# Mutating a minibinder against a lipocalin-like protein

The starting design was a 73-residue minibinder that set a helix, several strands and their loops against its target, a lipocalin-like domain-containing protein from Gammaproteobacteria. Every structure and outcome here came from computation, with nothing measured at the bench.

Target sequence: MKANDLYGTWRLRSFKHTVLESGIESNIMGNQPQGAITFTQDHCVTVIITAERQHQIAENETDIREKLLYENMMAYMGRFVLHDDLCDFYIDIAWKPAWVGLQLQRKITLQDDILTIDTLPQLGIDGKRITAKLVWQKQPTPSL

Starting binder: SSEEDEEELAEVLREVLEYVRELRRKGEIEADMIEKFEFKNYVAYFVSSGFGDKILIYDKNGNLVFKEESVIR

Predicted starting complex, target first:
């Protein structure tokens, strides 16, 4: 896979966590998460993701809800370096300051207009190894 | 006593973790999930997001007495 294969904008189709030990998956951002990832020829990457909106009747009474709204989104940009199917993201700007300066490695798989991006395994709060799998679809270039 | 409080907190945490493991095993963790537990003199929350999970435990006076989080990047 070459960087040319990535250039453009891709729309998020699914965001799942997979438990490595069992293979069990969950739609951690809902059934219809919204997002876009853009790769540019100057080797920048930009990601925006929001979780699926709920049909919740829940009023704003929970003590922690406001804080969680900030944590149920993702917005960052940086530079990318591709080595076959391994892509390093170098985060320059992020919605969470702690992400600035991180180097995050992803496994990237391309088949037709579907881009699959997998994180490295990381520990969940319950001690299980979790990988995030994001499926993206190429956005058609506007005809206008 | 301080020893009794620590034992109760550990028991609450074990109950929360057991519940999280069952949710994970069943694939039932969802976006914006907030699960509340009332156990002994504590209120605990399990909170999930696309970036990981949190466990927050408050005592009966509303003070945060335990926080653990895991980040999935």
């Amino acid at each position: 896979m070459k960087a040319n294969d990535l250039y453009g904008t891709w729309r998020l189709r699914s965001f799942k966590h997979t438990v490595l030990e069992s293979g069990i998956e969950s739609n951690i951002m809902g059934n219809q998460p919204q997002g876009a990832i853009t790769f540019t020829q100057d080797h920048c990457v930009t990601v925006i993701i929001t979780a699926e909106r709920q049909h919740q009747i829940a009023e704003n009474e929970t003590d922690i809800r406001e804080k969680l709204l900030y944590e149920n989104m993702m917005a960052y940009m940086g530079r990318f370096v591709l080595h076959d199917d391994l892509c390093d993201f170098y985060i320059d700007i992020a919605w969470k300051p702690a992400w600035v300066g991180l180097q995050l490695q992803r496994k990237i798989t391309l088949q037709d207009d579907i881009l699959t991006i997998d994180t490295l395994p990381q520990l969940g709060i319950d001690g299980k190894r979790i990988t995030a799998k994001l499926v993206w679809q190429k956005q058609p270039t506007p005809s206008l | 006593s301080s020893e009794e409080d620590e034992e109760e907190l550990a028991e609450v945490l074990r109950e929360v973790l057991e519940y999280v493991r069952e949710l994970r095993r069943k694939g039932e963790i969802e976006a914006d999930m907030i699960e509340k537990f009332e156990f002994k003199n504590y209120v605990a929350y399990f909170v999930s997001s696309g970036f990981g999970d949190k466990i927050l435990i408050y005592d009966k006076n509303g003070n945060l007495v335990f926080k653990e989080e895991s980040v999935i990047r």

On one side, the binder's helix and strands gathered around a target loop carrying Ile125 and Asp126. On the other, binder Ile34 and Tyr45 met a target helix at Ile64. Binder Phe51 lay against target Met73 and Met74, while the binder's tail reached toward target Trp99.

## Lysine in place of Ser70

With lysine in place of binder Ser70, predicted binding was essentially unchanged. The serine, in the fourth strand, had hydrogen-bonded to the backbone of target Leu123. Lysine gave up that bond but stayed against target Gly124 and Ile125, suggesting that the bond was dispensable. The starting design remained the parent sequence.

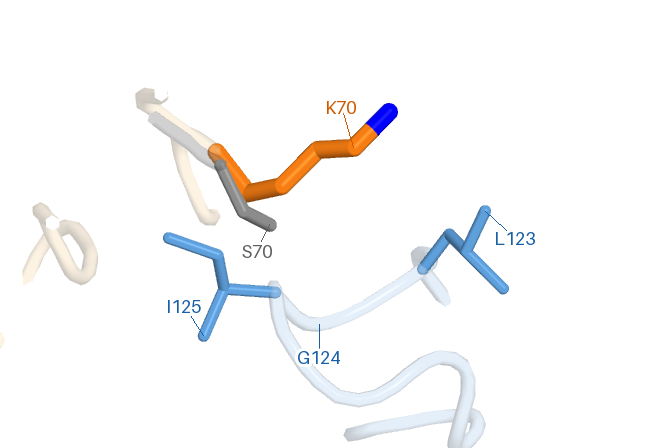
Binder Ser70 (gray) and the replacing lysine (orange) are shown with target Leu123, Gly124 and Ile125 (blue). Only one of the repeated predictions is pictured each time, with dashes for its possible hydrogen bonds; the text counts only contacts that most of the models share.

## Alanine in place of Gly52

Alanine in place of Gly52, in the binder's third strand, ranked level with the parent sequence. Glycine had grazed target His17, and alanine only brushed target Glu71. That glutamate gained a backbone hydrogen bond from binder Ser49 but lost contact with binder Phe51, changes that may have offset each other. Glycine stayed.

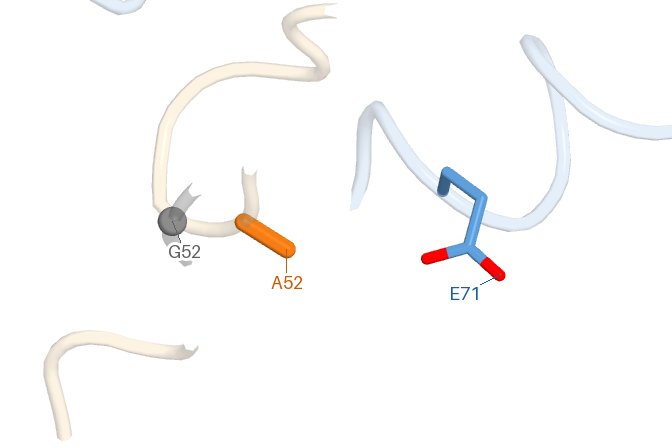
Alanine in place of binder Gly52, with target Glu71.

## Serine in place of Glu69

The calculation was indifferent to serine in place of binder Glu69. This fourth-strand glutamate had sat near the like charge of target Glu71, whereas serine just reached target Ile125. Any relief from repulsion may have been cancelled by binder Phe51 losing contact with target Glu71 and Trp95. The mutation was not kept.

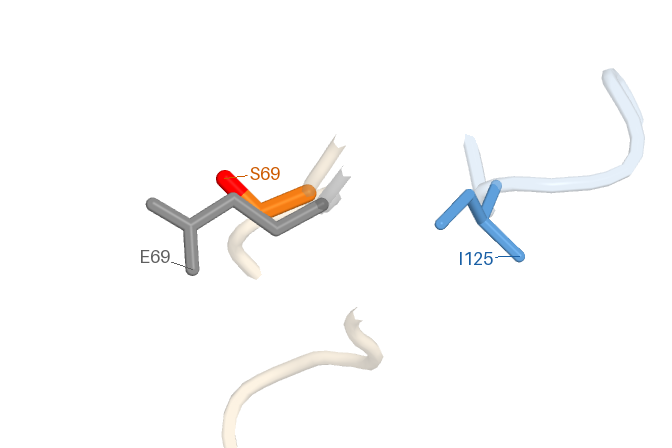
Serine in place of binder Glu69, with target Ile125.

## Valine in place of Ala31

Valine in place of binder Ala31 was disfavored by the calculation. The alanine, in a loop, had made a backbone-to-backbone hydrogen bond with target Ile28 and rested against target Met29. A branched side chain may fit poorly where two main chains approach so closely, but the mutant could not be placed reliably, so that remained conjecture. Alanine was retained.

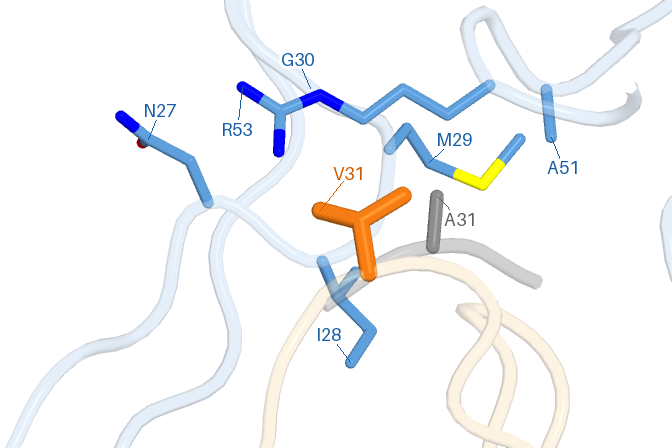
Valine in place of binder Ala31, with target residues including Asn27, Ile28 and Met29.

## Tyrosine in place of Ile72

Predicted binding was stronger with tyrosine in place of Ile72, in the binder's tail. Both side chains lay against target His17 and Ile130, but tyrosine traded target Gln122 for Gly124. The broad ring plausibly covered this patch better, since glycine leaves its backbone accessible.

Contacts also shifted elsewhere: binder Arg24 settled against target Asp126 and Lys128, and binder Phe51 exchanged target Glu71 and Trp95 for Ile49. This design became the parent sequence.

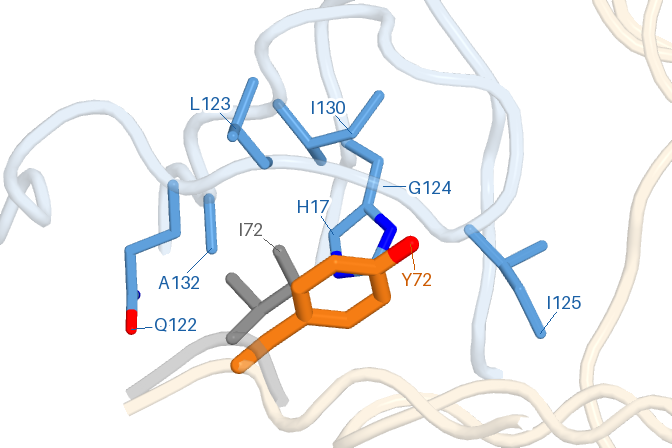
Tyrosine in place of binder Ile72, with target residues including His17, Gln122, Gly124 and Ile130.

## Arginine in place of Glu30

The design with arginine in place of binder Glu30 scored above the parent sequence. Either residue at this loop position made only glancing contact with target Ile28, and binder Ser70 lost a hydrogen bond to the backbone of target Ile125. The contacts did not explain why reversing the charge helped. Arg30 was carried forward with Tyr72.

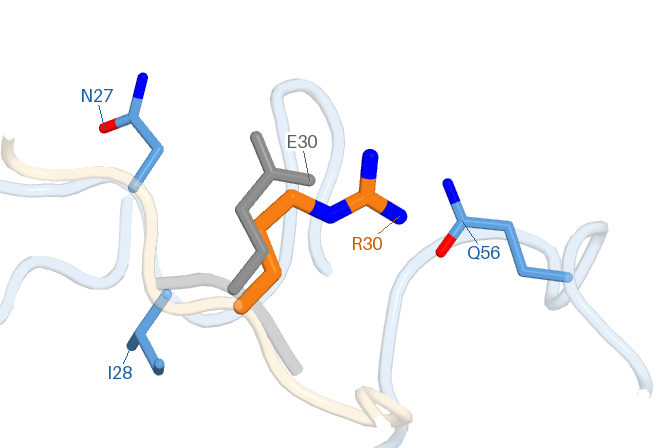
Arginine in place of binder Glu30, with target Asn27, Ile28 and Gln56.

## Glutamate in place of Asp53

With glutamate in place of Asp53, in its third strand, the binder was predicted to bind far more tightly. Aspartate had simply leaned on target Ile125. Glutamate kept that contact and added a hydrogen bond to the same residue's backbone, probably because its extra methylene supplied the reach. This apparently outweighed approaching the negative charge of target Asp126.

Binder Ala31, Phe46 and Ser49 also gained contacts with target Ile28, Ile125 and Asn72, respectively. Glu53 joined the parent sequence.

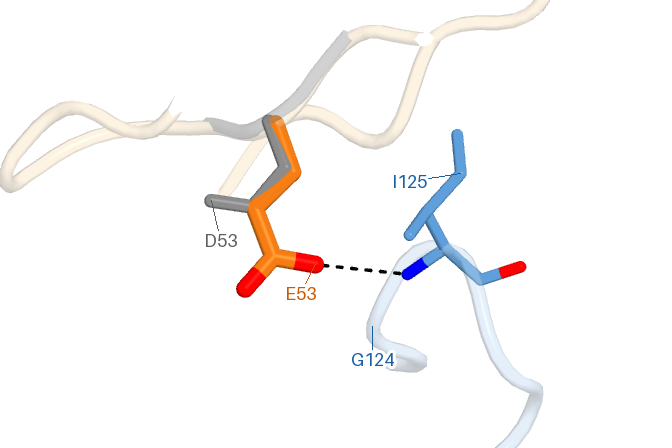
Glutamate in place of binder Asp53, with target Gly124 and Ile125.

## Methionine in place of Lys54

Methionine in place of binder Lys54 left the ranking about where it was. The third-strand lysine had formed a salt bridge with target Glu71, while methionine lay along target Lys67 instead. Hydrogen bonds near the binder's tail also shifted. The salt bridge seemed replaceable, perhaps because the new packing compensated, but lysine stayed.

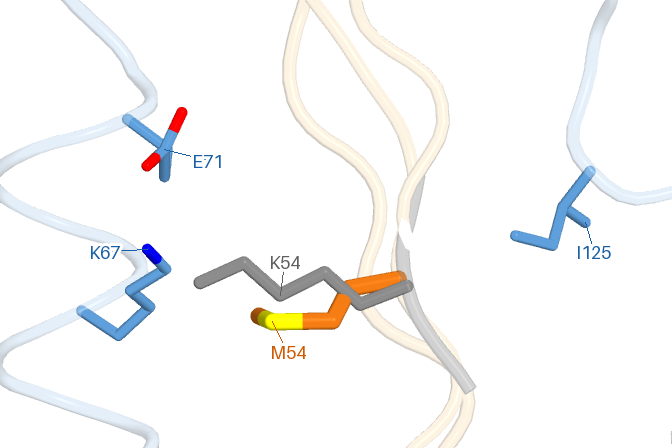
Methionine in place of binder Lys54, with target Lys67, Glu71 and Ile125.

## Leucine in place of Arg24

Predicted binding was much weaker with leucine in place of Arg24, on the binder's helix. Arginine had formed a salt bridge with target Asp126 and stretched across target Val19, Lys128 and Ile130. Leucine touched only Asp126, which in turn lost its contacts with binder Val20 and Arg21. Both length and positive charge probably mattered here, and arginine was retained.

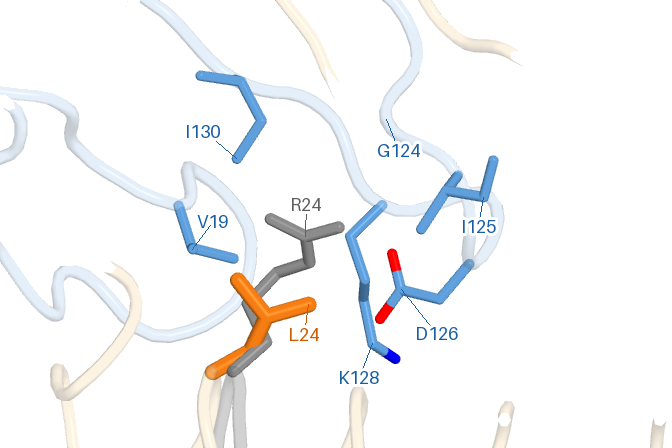
Leucine in place of binder Arg24, with target residues including Val19, Asp126, Lys128 and Ile130.

## Tyrosine in place of Arg73

Tyrosine in place of Arg73, the binder's C-terminal residue, scored on a par with the parent sequence. Both side chains covered target Trp99, Leu102 and Leu104, and the binder backbone still hydrogen-bonded to target Arg106 and Gln122. Tyrosine also rested against Gln122. This hydrophobic patch seemed to accept a ring as readily as arginine's long chain, and the mutation was set aside.

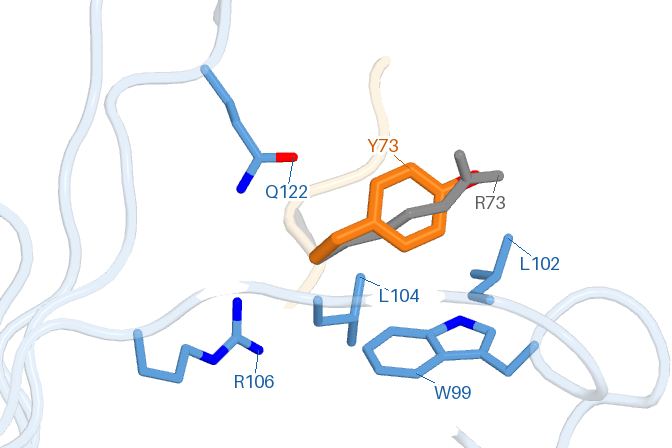
Tyrosine in place of binder Arg73, with target Trp99, Leu102, Leu104, Arg106 and Gln122.

## Proline in place of Gly50

Proline in place of binder Gly50 ranked far lower. The backbone of this loop glycine had hydrogen-bonded to target His17 and Asn72. Proline pressed against target Phe15, Met29 and Asn72 but kept only the bond to His17, while binder Ile34 and Phe46 lost target Ile64 and Ile125, respectively. Proline has no amide hydrogen and restricts the backbone, either of which could have spoiled the loop's fit. Glycine was kept.

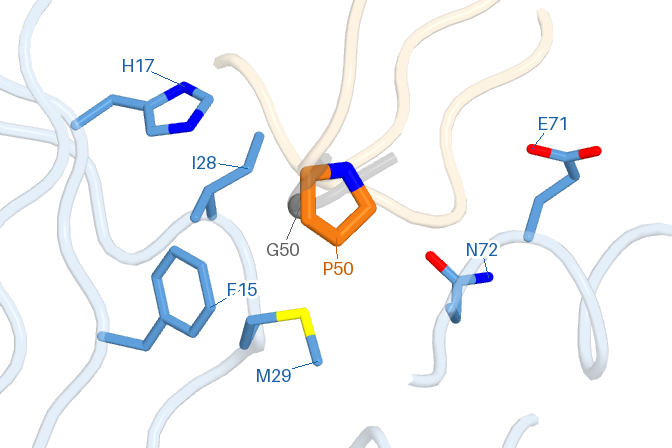
Proline in place of binder Gly50, with target residues including Phe15, His17, Met29 and Asn72.

## Methionine in place of Tyr45

The prediction hardly moved with methionine in place of Tyr45, in the binder's second strand. Tyrosine had lain against target Glu61 and Ile64, whereas methionine only skimmed Ile64. The ring's contacts therefore appeared to contribute little, though the parent sequence kept its tyrosine.

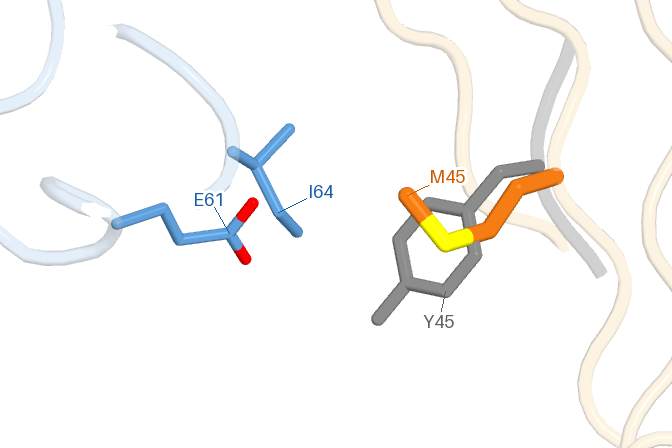
Methionine in place of binder Tyr45, with target Glu61 and Ile64.

## Asparagine in place of Glu53

Asparagine in place of binder Glu53 was strongly disfavored by the calculation. It still touched target Ile125 but lost the hydrogen bond to that residue's backbone, and binder Phe46 drew away from Ile125 too. Removing the charge near target Asp126 did not compensate. Aspartate and asparagine, one charged and one neutral, are both a carbon shorter than glutamate and both ranked far below it, pointing to reach as the likely requirement. Glu53 stayed.

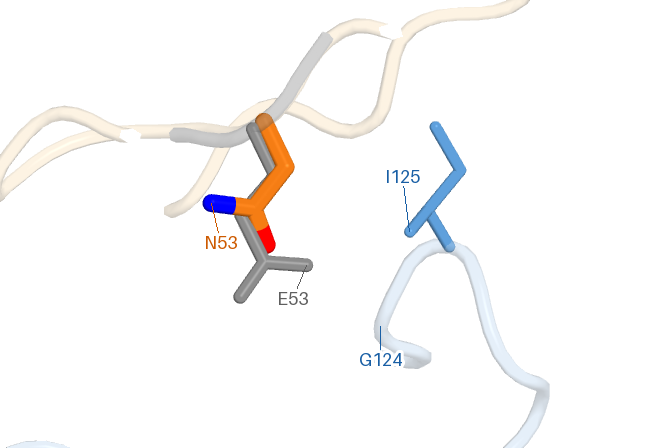
Asparagine in place of binder Glu53, with target Gly124 and Ile125.

## Lysine in place of Arg21

Lysine in place of Arg21, on the binder's helix, made no appreciable difference to predicted binding. It preserved both the positive charge and the contact with target Asp126, and it was not adopted.

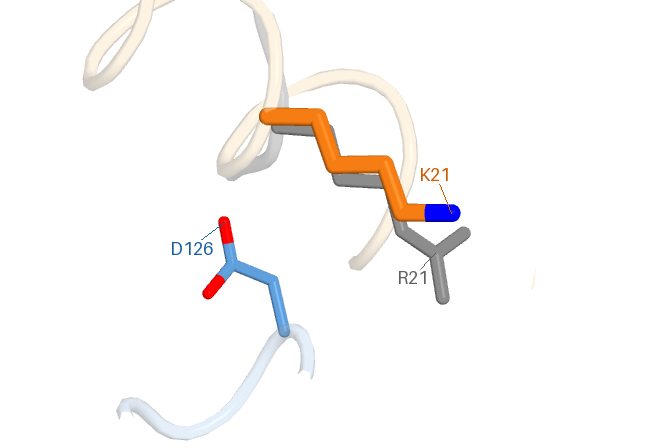
Lysine in place of binder Arg21, with target Asp126.

## Glutamine in place of Arg21

The design with glutamine in place of binder Arg21 ranked alongside the parent sequence. The neutral side chain met target Asp126 as arginine and lysine had, suggesting that this position did not need a charge despite its acidic neighbor. Arginine remained.

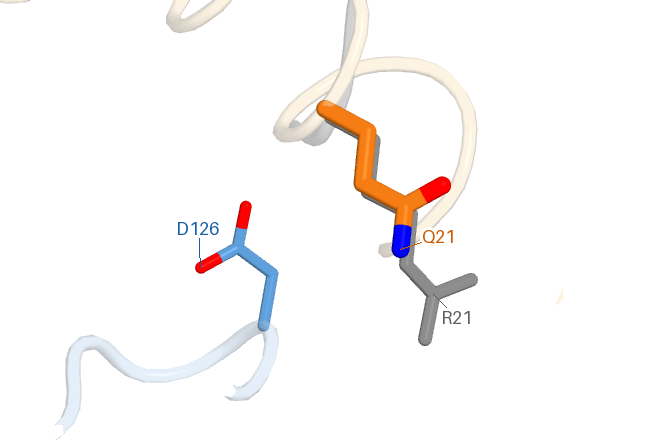
Glutamine in place of binder Arg21, with target Asp126.

## Isoleucine in place of Val47

Isoleucine in place of binder Val47 was neither favored nor disfavored. From the second strand, both side chains met Ile64 and Leu68 on the target helix. The extra carbon found no new partner, and valine was kept.

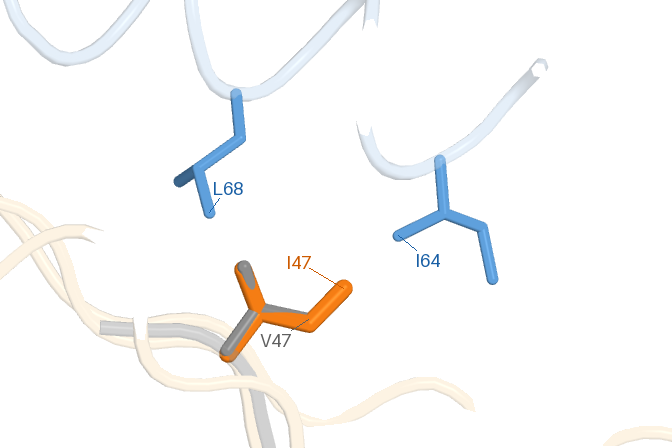
Isoleucine in place of binder Val47, with target Ile64 and Leu68.

## The resulting design and what the target favors

The best design carried arginine in place of Glu30, glutamate in place of Asp53 and tyrosine in place of Ile72. It ranked far higher than the start, and its interface was predicted with confidence.

Final binder: SSEEDEEELAEVLREVLEYVRELRRKGEIRADMIEKFEFKNYVAYFVSSGFGEKILIYDKNGNLVFKEESVYR

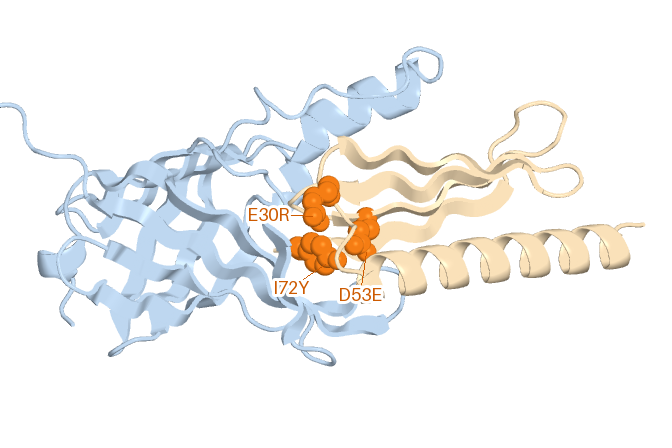
The final complex shows the target in pale blue and the binder in pale orange, with side chains that differ from the start as orange spheres.

The predictions favored a binder that closely engaged the target segment from Gly124 to Ile130. That meant a long, positive side chain at binder position 24 to pair with target Asp126, glutamate at 53 to reach the backbone of target Ile125, and an aromatic tyrosine at 72 against target His17, Gly124 and Ile130. Arginine was preferred to glutamate at binder position 30, without a clear structural reason.

Small residues were favored at binder positions 31 and 50, where the loop backbones bonded to the target. Positions 21, 45, 47, 52, 54, 69, 70 and 73 of the binder tolerated the mutations tried without benefiting. By these calculations, the changes to avoid were valine at 31, proline at 50, and shorter side chains such as leucine at 24 or aspartate and asparagine at 53.